# A minibinder against phosphoribosyl-AMP cyclohydrolase

A phenylalanine carried on a loop is the landmark of this site on phosphoribosyl-AMP cyclohydrolase, a histidine biosynthesis enzyme, here from Alphaproteobacteria. Other aromatic side chains lie near it, bordered by polar loops, and a helical minibinder of 69 residues sits across them.

Target sequence: MNKKSNLRPITEEEVLSIQRDWADSIISIGKIFLNKGNYKLEAEKTLNKLYAFDISNVLFKPTFASQNQFRNNFKDALSYFIGGDIKEDNGFAIKPWSKIRFGENKIIISNDTAIAMGNYYFTSEQDKKNETKVEYTFGYIRDINGNLRINLHHSSIPHSGH

Starting binder sequence: GKSAIELLLDPEYAERFLAFARERLDEEKVEKVRELLEKMAGGNKEEQQRYFLMLMDVAGVVLYEFMNQ

Predicted structure:
Amino acid sequence: MNKKSNLRPITEEEVLSIQRDWADSIISIGKIFLNKGNYKLEAEKTLNKLYAFDISNVLFKPTFASQNQFRNNFKDALSYFIGGDIKEDNGFAIKPWSKIRFGENKIIISNDTAIAMGNYYFTSEQDKKNETKVEYTFGYIRDINGNLRINLHHSSIPHSGH
Amino acid sequence: GKSAIELLLDPEYAERFLAFARERLDEEKVEKVRELLEKMAGGNKEEQQRYFLMLMDVAGVVLYEFMNQ
Repeated sequence: MNKKSNLRPITEEEVLSIQRDWADSIISIGKIFLNKGNYKLEAEKTLNKLYAFDISNVLFKPTFASQNQFRNNFKDALSYFIGGDIKEDNGFAIKPWSKIRFGENKIIISNDTAIAMGNYYFTSEQDKKNETKVEYTFGYIRDINGNLRINLHHSSIPHSGH
Repeated sequence: GKSAIELLLDPEYAERFLAFARERLDEEKVEKVRELLEKMAGGNKEEQQRYFLMLMDVAGVVLYEFMNQ
């Protein structure tokens, strides 16, 4: 068994690259949805490509999940992205979004794992002149091909108790 | 032109959107939309953007359809 001994250290550029891929994928699902295409297939491809469900435990608390807060398996994450069996889900990816911009982040790299925390900014098709600030935490590991996969995703609206 | 947030801050526009939503969403979601519109109207700019994000969760597609009818 070849555990982590052959996995090279994660680089900051790889983290930035998967963040861009994630944003592009969410936007793509929404575009396909608006064009009456197979957005479910695109969402499934996105989860399979970017999340670690097939190789690891994944800890996922997305912003809008309130009753079934944790989406730690493929089916529950898919329901969050496009709607499905979970009643509260309206489809995060099919709002749709026109732009998702990552701000500055802090990255902790520990050999073949990484954690990133910061803000991303969502622009809707409905309101292209404004961004909404959201907080993220992503954790990353490598798959067998050396590509990054998300194994932790926590997303929240900034606290407003002031 | 005005942004979606600016339009939804107009009480007449917000009421038309809410009426549109009542024909397409169940009562629980309609009440959530109504509550969020009220919170947007009472909020500062940062709060308006936050509540708009939550509105997008419950009714983003319906808002898109309303604005493009």

All the structures and binding effects described here are computed, not measured. Each mutant is made from the best design so far, the baseline, and compared with it. A mutation is carried forward only if it improves predicted binding.

## Helices 3 and 4 and the target's loops

Q49Y replaces a glutamine on the binder's helix 4 that only grazes the target's Asn130, Glu131 and Thr132. In predicted binding, this mutant underperforms the baseline. The tyrosine lies against the same residues and hydrogen-bonds to the Glu131 backbone, but the binder's Arg50 loses contact with the target's Ile157. Fitting the ring in may cost more next door than it gains locally.

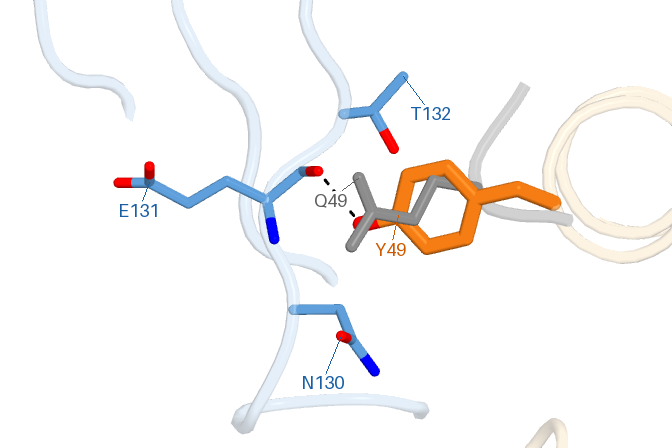
Q49Y beside Asn130, Glu131 and Thr132, with the old side chain in gray, the new one in orange and the target's residues in blue. Only one of the repeated predictions is pictured each time, with dashes for its possible hydrogen bonds; the text counts only contacts that most of the models share.

D57E lengthens a helix 4 aspartate that rests on the target's landmark Phe64, forms a salt bridge with Lys95, and hydrogen-bonds through its own backbone to Asn90 and Lys95. Per the model, D57E probably does not alter affinity, so Asp57 stays. Glutamate keeps these interactions, adding packing against Lys95 and a side-chain hydrogen bond to Asn90. The extra flexibility may offset those gains.

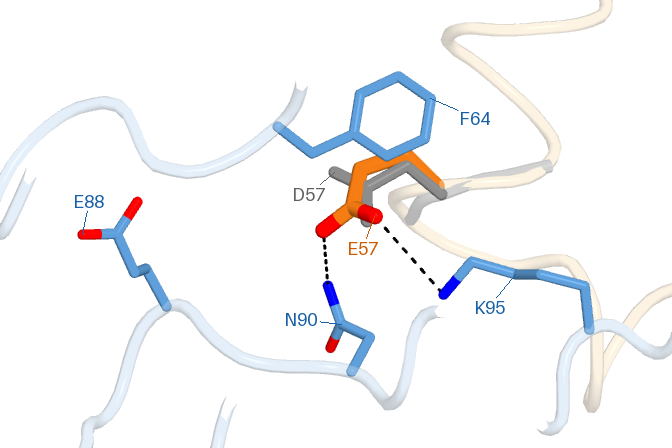
D57E with the target's Phe64, Glu88, Asn90 and Lys95.

On helix 3, E28L replaces a glutamate that just brushes the target's Lys87. The mutant should bind less avidly than the baseline. Leucine finds no lasting contact with the target. Losing a loose attraction to the lysine could matter, though so faint a contact explains little.

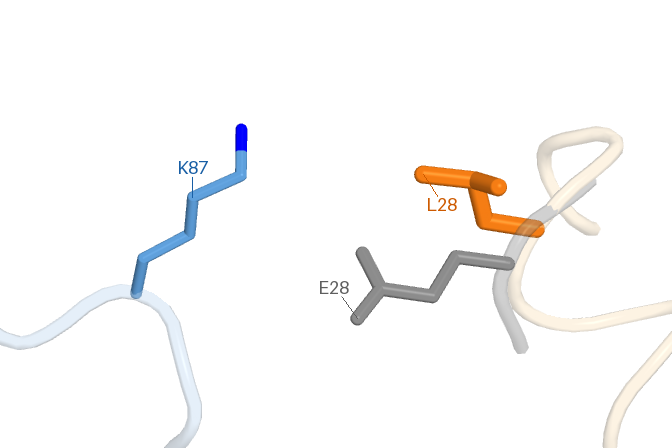
E28L near the target's Lys87.

Back on helix 4, R50I changes an arginine lying against the target's Ile157 and Ser160. The predicted outcome for binding is essentially no change, and the starting design remains the baseline. Isoleucine keeps Ile157 and gives up Ser160, which suggests that a hydrocarbon side chain can do the arginine's work here.

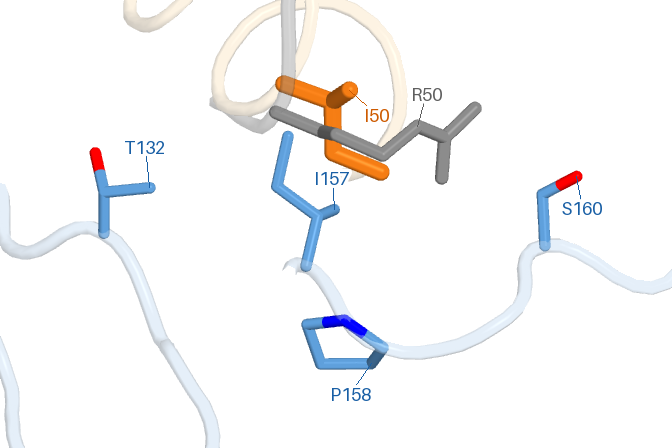
R50I with the target's Thr132, Ile157, Pro158 and Ser160.

D57Y puts an aromatic ring in place of the aspartate that touches the target's Phe64 and pairs with Lys95. Its computed binding outperforms the baseline, and Tyr57 is carried forward. The tyrosine contacts the target's Phe64, Asn90, Phe92 and Lys95 and hydrogen-bonds to the Asn90 backbone, while its main chain still holds Lys95. The binder's Ile5 also picks up the target's Asn130. Aromatic packing with a polar anchor appears to be worth more than the salt bridge.

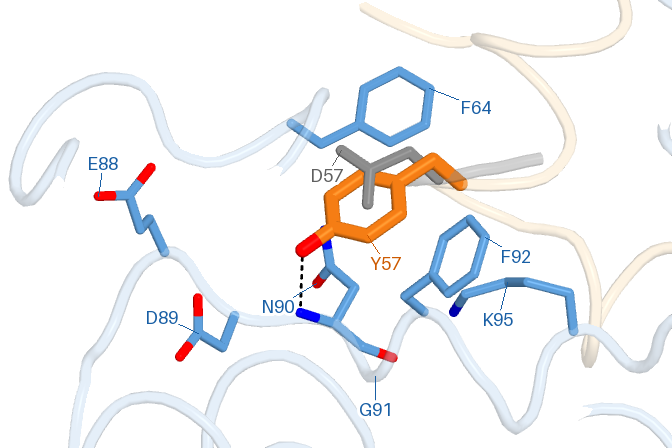
D57Y among the target's Phe64, Asn90, Phe92 and Lys95.

R50I now returns on the Tyr57 background, where the arginine touches only the target's Ile157. Per the model, it probably boosts affinity, and Ile50 joins the baseline. Isoleucine again meets Ile157, while the binder's Leu53 loses that residue and Tyr57 stops leaning on the target's Lys95. These contacts do not explain the gain, but a mutation that is neutral on one background can evidently help on another.

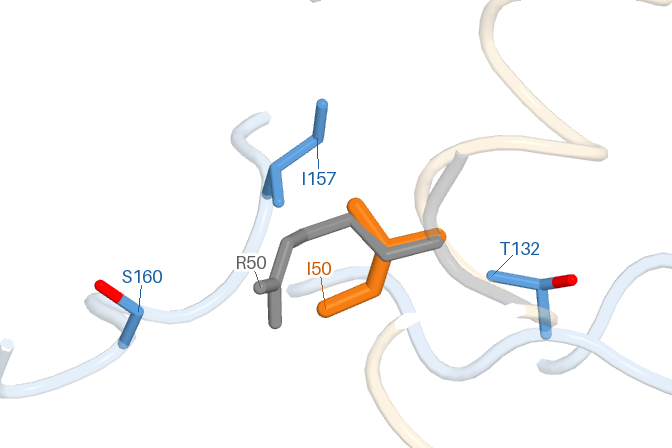
R50I with the target's Thr132, Ile157 and Ser160.

## The polar rim at the target's Asp127 and Asn90

A4N enlarges a helix 1 alanine that sits against the target's Asp127 and bonds to it through the main chain. The mutant should bind less avidly than the baseline. Asparagine still touches Asp127, but the hydrogen bond to it gives way to a side-chain bond with the backbone of the target's Gln126. A small residue probably lets the start of the helix approach this loop more comfortably.

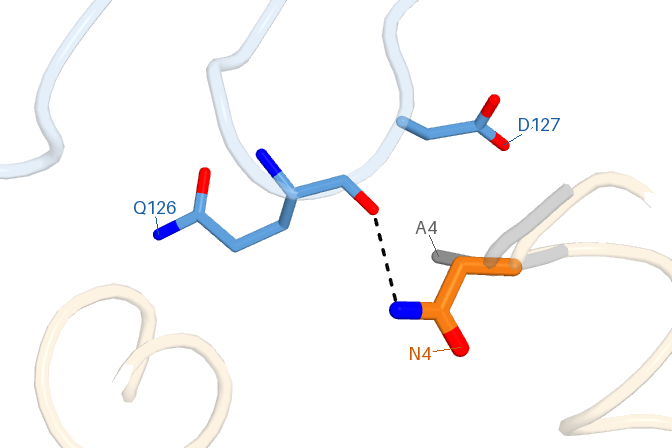
A4N beside the target's Gln126 and Asp127.

K29Q alters the helix 3 lysine that hydrogen-bonds to the target's Asn90. The computed outcome is a steep decline in binding. Glutamine makes only glancing contact with Asn90, and a new contact between the binder's Ala4 and the target's Gln126 does not compensate. Lysine's reach, and perhaps its charge, seems to secure this side of the interface.

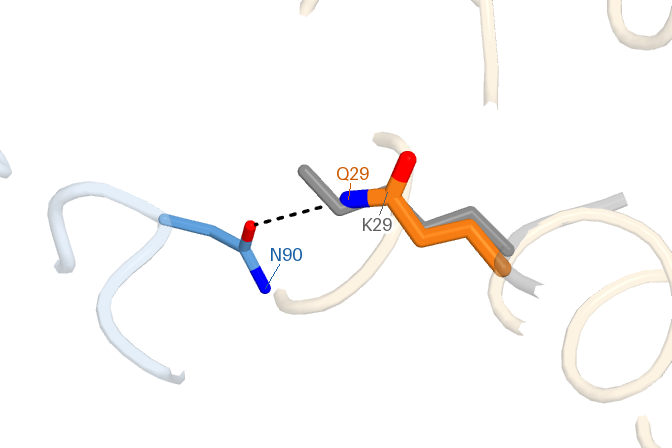
K29Q facing the target's Asn90.

## Along helix 4 and into helix 5

M54E puts a carboxylate where a helix 4 methionine rests on the target's Ile157. In modelled binding, the mutant falls far short of the baseline. Glutamate hardly engages Ile157 or the nearby Phe64, although the binder's Ala4 again gains the target's Gln126. The likely penalty is lost packing together with a charge held beside nonpolar side chains.

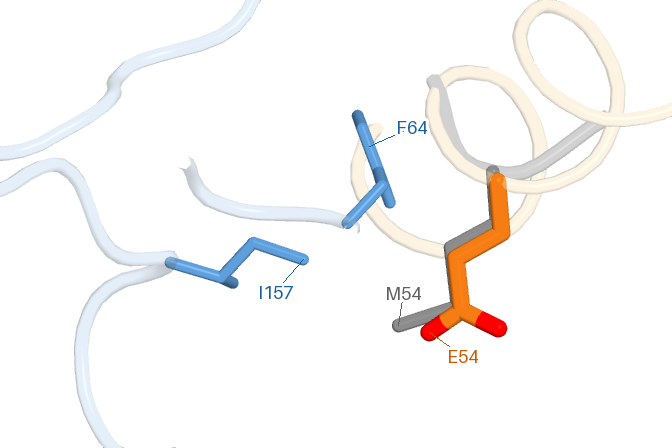
M54E with the target's Phe64 and Ile157.

Y57H shrinks the binder's ring that, in this baseline, contacts the target's Phe64, Tyr80, Asn90 and Phe92 and bonds to the Asn90 backbone. Per the model, it probably lowers affinity sharply. Histidine packs only against Phe64, with main-chain bonds to the target's Asn90 and Lys95. Farther off, the binder's Ile5 lets go of the target's Asp127 and Asn130, and the binder's Gln49 loses a backbone bond to Thr132. The smaller ring appears unable to span the space that tyrosine fills.

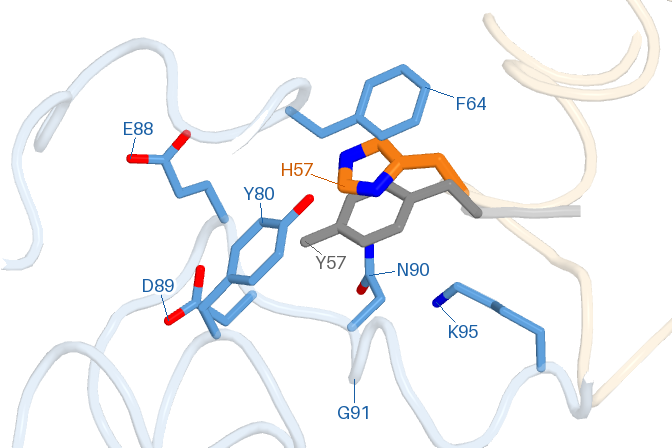
Y57H among the target's Phe64, Tyr80, Asn90 and Lys95.

On helix 5, Y64K replaces a tyrosine lying across the target's Leu34, Glu125 and Gln126. The mutant should bind about as well as the baseline, so the tyrosine stays. Lysine retains Leu34 and Gln126 but not Glu125, and the binder's Met67 slips off Gln126. The lysine's long aliphatic stem may be an adequate substitute for the ring.

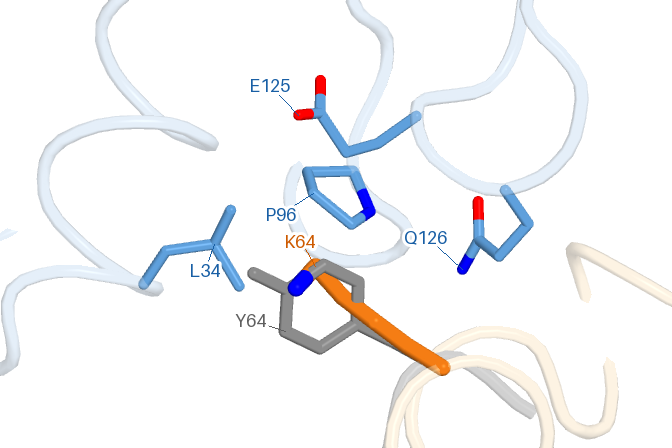
Y64K with the target's Leu34, Pro96, Glu125 and Gln126.

Y57M swaps in a flexible chain for the binder's tyrosine between the target's Phe64, Tyr80, Asn90 and Phe92. The predicted result is a large decline in binding. Methionine reaches Phe64, Phe92 and Lys95 and makes a main-chain bond to Asn90, but the side-chain hydrogen bond is gone. The binder's Ile5 and Gln49 lose the same contacts as with histidine. Simply reaching Phe92 with something hydrophobic therefore seems insufficient.

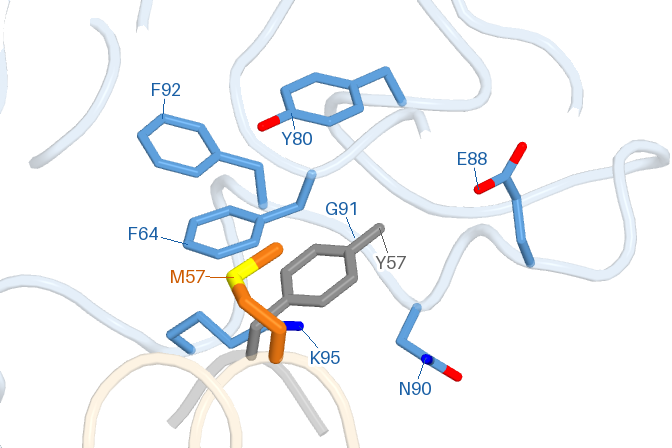
Y57M among the target's Phe64, Tyr80, Asn90, Phe92 and Lys95.

Y57N places a short amide at the same position, where tyrosine bridges the target's aromatics and the Asn90 backbone. In predicted binding, it underperforms the baseline by a wide margin. Asparagine keeps only the packing against the target's Phe64, plus main-chain bonds to Asn90 and Lys95. The binder's Ser3 and Ile5 also lose contacts, and although its Leu53 regains the target's Ile157, as it does with methionine, that is no rescue. The series suggests that tyrosine works by combining a long, rigid ring with a hydrogen-bonding tip.

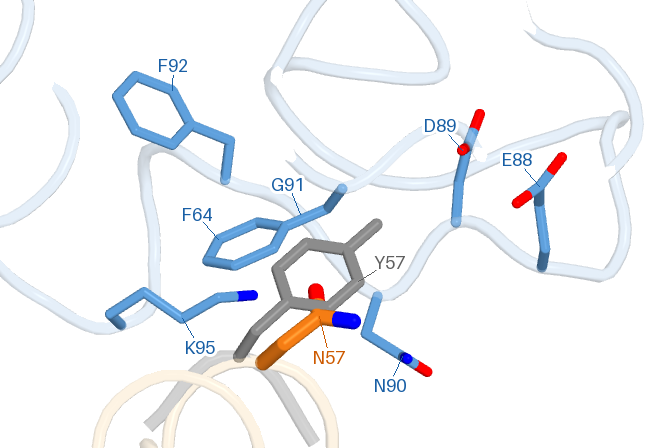
Y57N among the target's Phe64, Asn90, Phe92 and Lys95.

## The binder's N-terminus

G1Y adds a large side chain to the terminal glycine, whose backbone hydrogen-bonds to the target's Lys129. Per the model, affinity probably drops a long way. That bond survives, but the ring finds no partner. The binder's Ala4 loses its hydrogen bond to the target's Asp127, while Ala4 and Ile5 settle against Gln126 and Asp127, respectively. The bulk may shift the terminus, though these small changes hardly explain so large a loss.

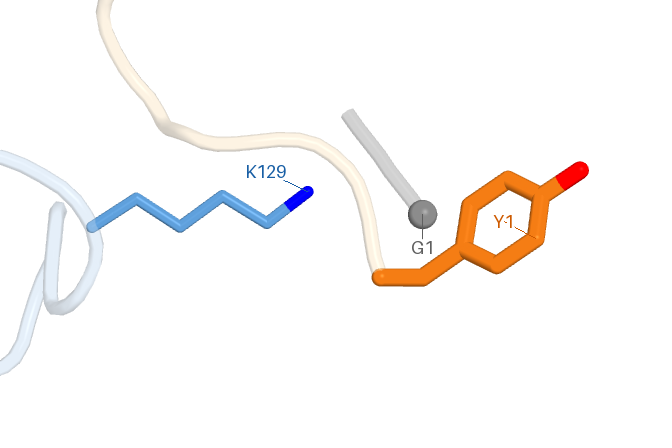
G1Y beside the target's Lys129.

## The middle of helix 4

L53Q puts a polar side chain of similar size in place of a leucine that contacts the target's Phe64, Trp97 and Thr132. The mutant should bind far less avidly than the baseline. No reliable bound arrangement emerges, so there are no new contacts to read. Presumably an amide among these rings sheds its water without finding enough hydrogen bonds in return.

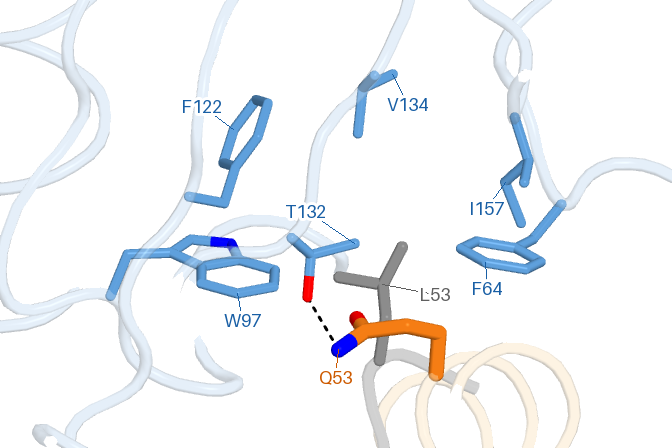
L53Q with the target's Phe64, Trp97, Phe122, Thr132, Val134 and Ile157.

L53F exchanges that same leucine, set against the target's Phe64, Trp97 and Thr132, for an aromatic ring. The computed outcome is a large improvement in binding, and Phe53 enters the baseline. It keeps the leucine's partners and extends to the target's Phe92, Phe122, Val134 and Ile157, while the binder's Met54 gains Phe64. The natural reading is a hydrophobic pocket that leucine only partly fills.

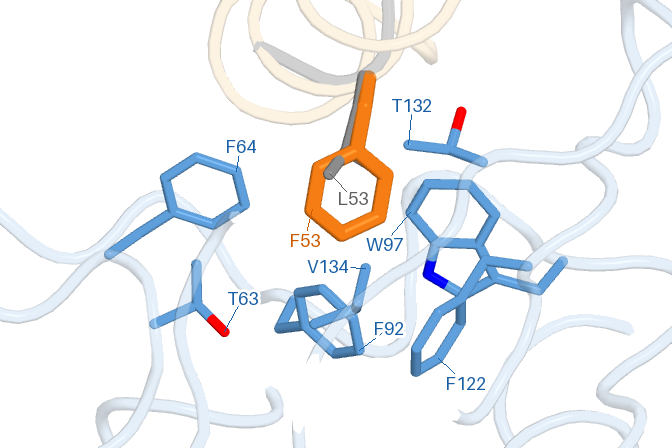
L53F among the target's Phe64, Phe92, Trp97, Phe122, Thr132 and Val134.

F52N replaces the adjacent binder phenylalanine, which leans on the target's Asp127. Its predicted binding underperforms the baseline. Asparagine only skims the target's Ser124 and Asp127, and the binder's N-terminus rearranges. Gly1, Ser3 and Ala4 lose their hydrogen bonds to the target's Lys129, Asn130 and Asp127, respectively, while Ser3 comes to rest on Asp127 and Ala4 touches and bonds to Gln126. The ring may help hold this target loop in register with the binder's first residues.

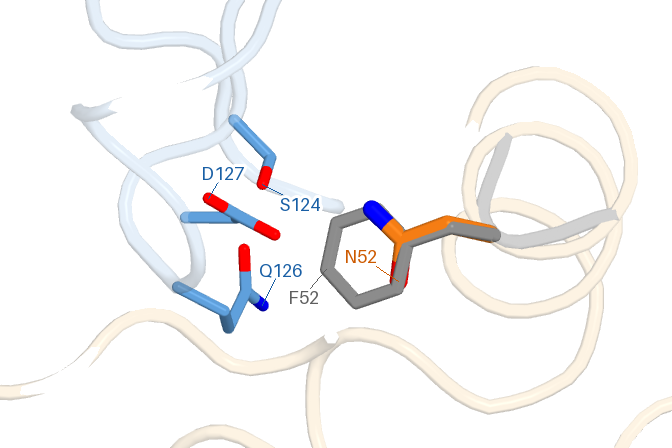
F52N beside the target's Ser124, Gln126 and Asp127.

## The whole interface

The best design carries R50I, L53F and D57Y. It is predicted to bind far better than the starting design, and its interface is modelled with confidence.

Final binder sequence: GKSAIELLLDPEYAERFLAFARERLDEEKVEKVRELLEKMAGGNKEEQQIYFFMLMYVAGVVLYEFMNQ

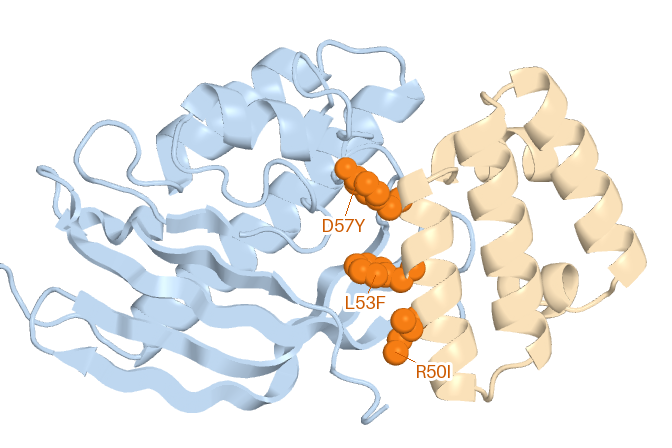
The final complex, with the target in pale blue, the binder in pale orange and the side chains changed by R50I, L53F and D57Y as orange spheres.

The predictions favor an interface built on helix 4. Binder position 53 is best served by phenylalanine, filling the target's pocket around Phe64, Phe92, Trp97 and Phe122. Position 57 prefers tyrosine, which packs against the target's aromatics while bonding to the Asn90 backbone. Nonpolar Ile50 and Met54 on the binder cover the target's Ile157, although the isoleucine's advantage appears only once Tyr57 is present.

Around that core, the predictions favor keeping the binder's Lys29 for its bond to the target's Asn90, and Phe52 against the target's Asp127. They also prefer small residues at binder positions 1 and 4, along with the original Glu28 and Gln49, whereas binder position 64 accepts either tyrosine or lysine. The changes to avoid are polar or charged side chains at binder positions 52 to 54, smaller or more flexible substitutes for Tyr57, and added bulk at the rim, even when it offers a new hydrogen bond.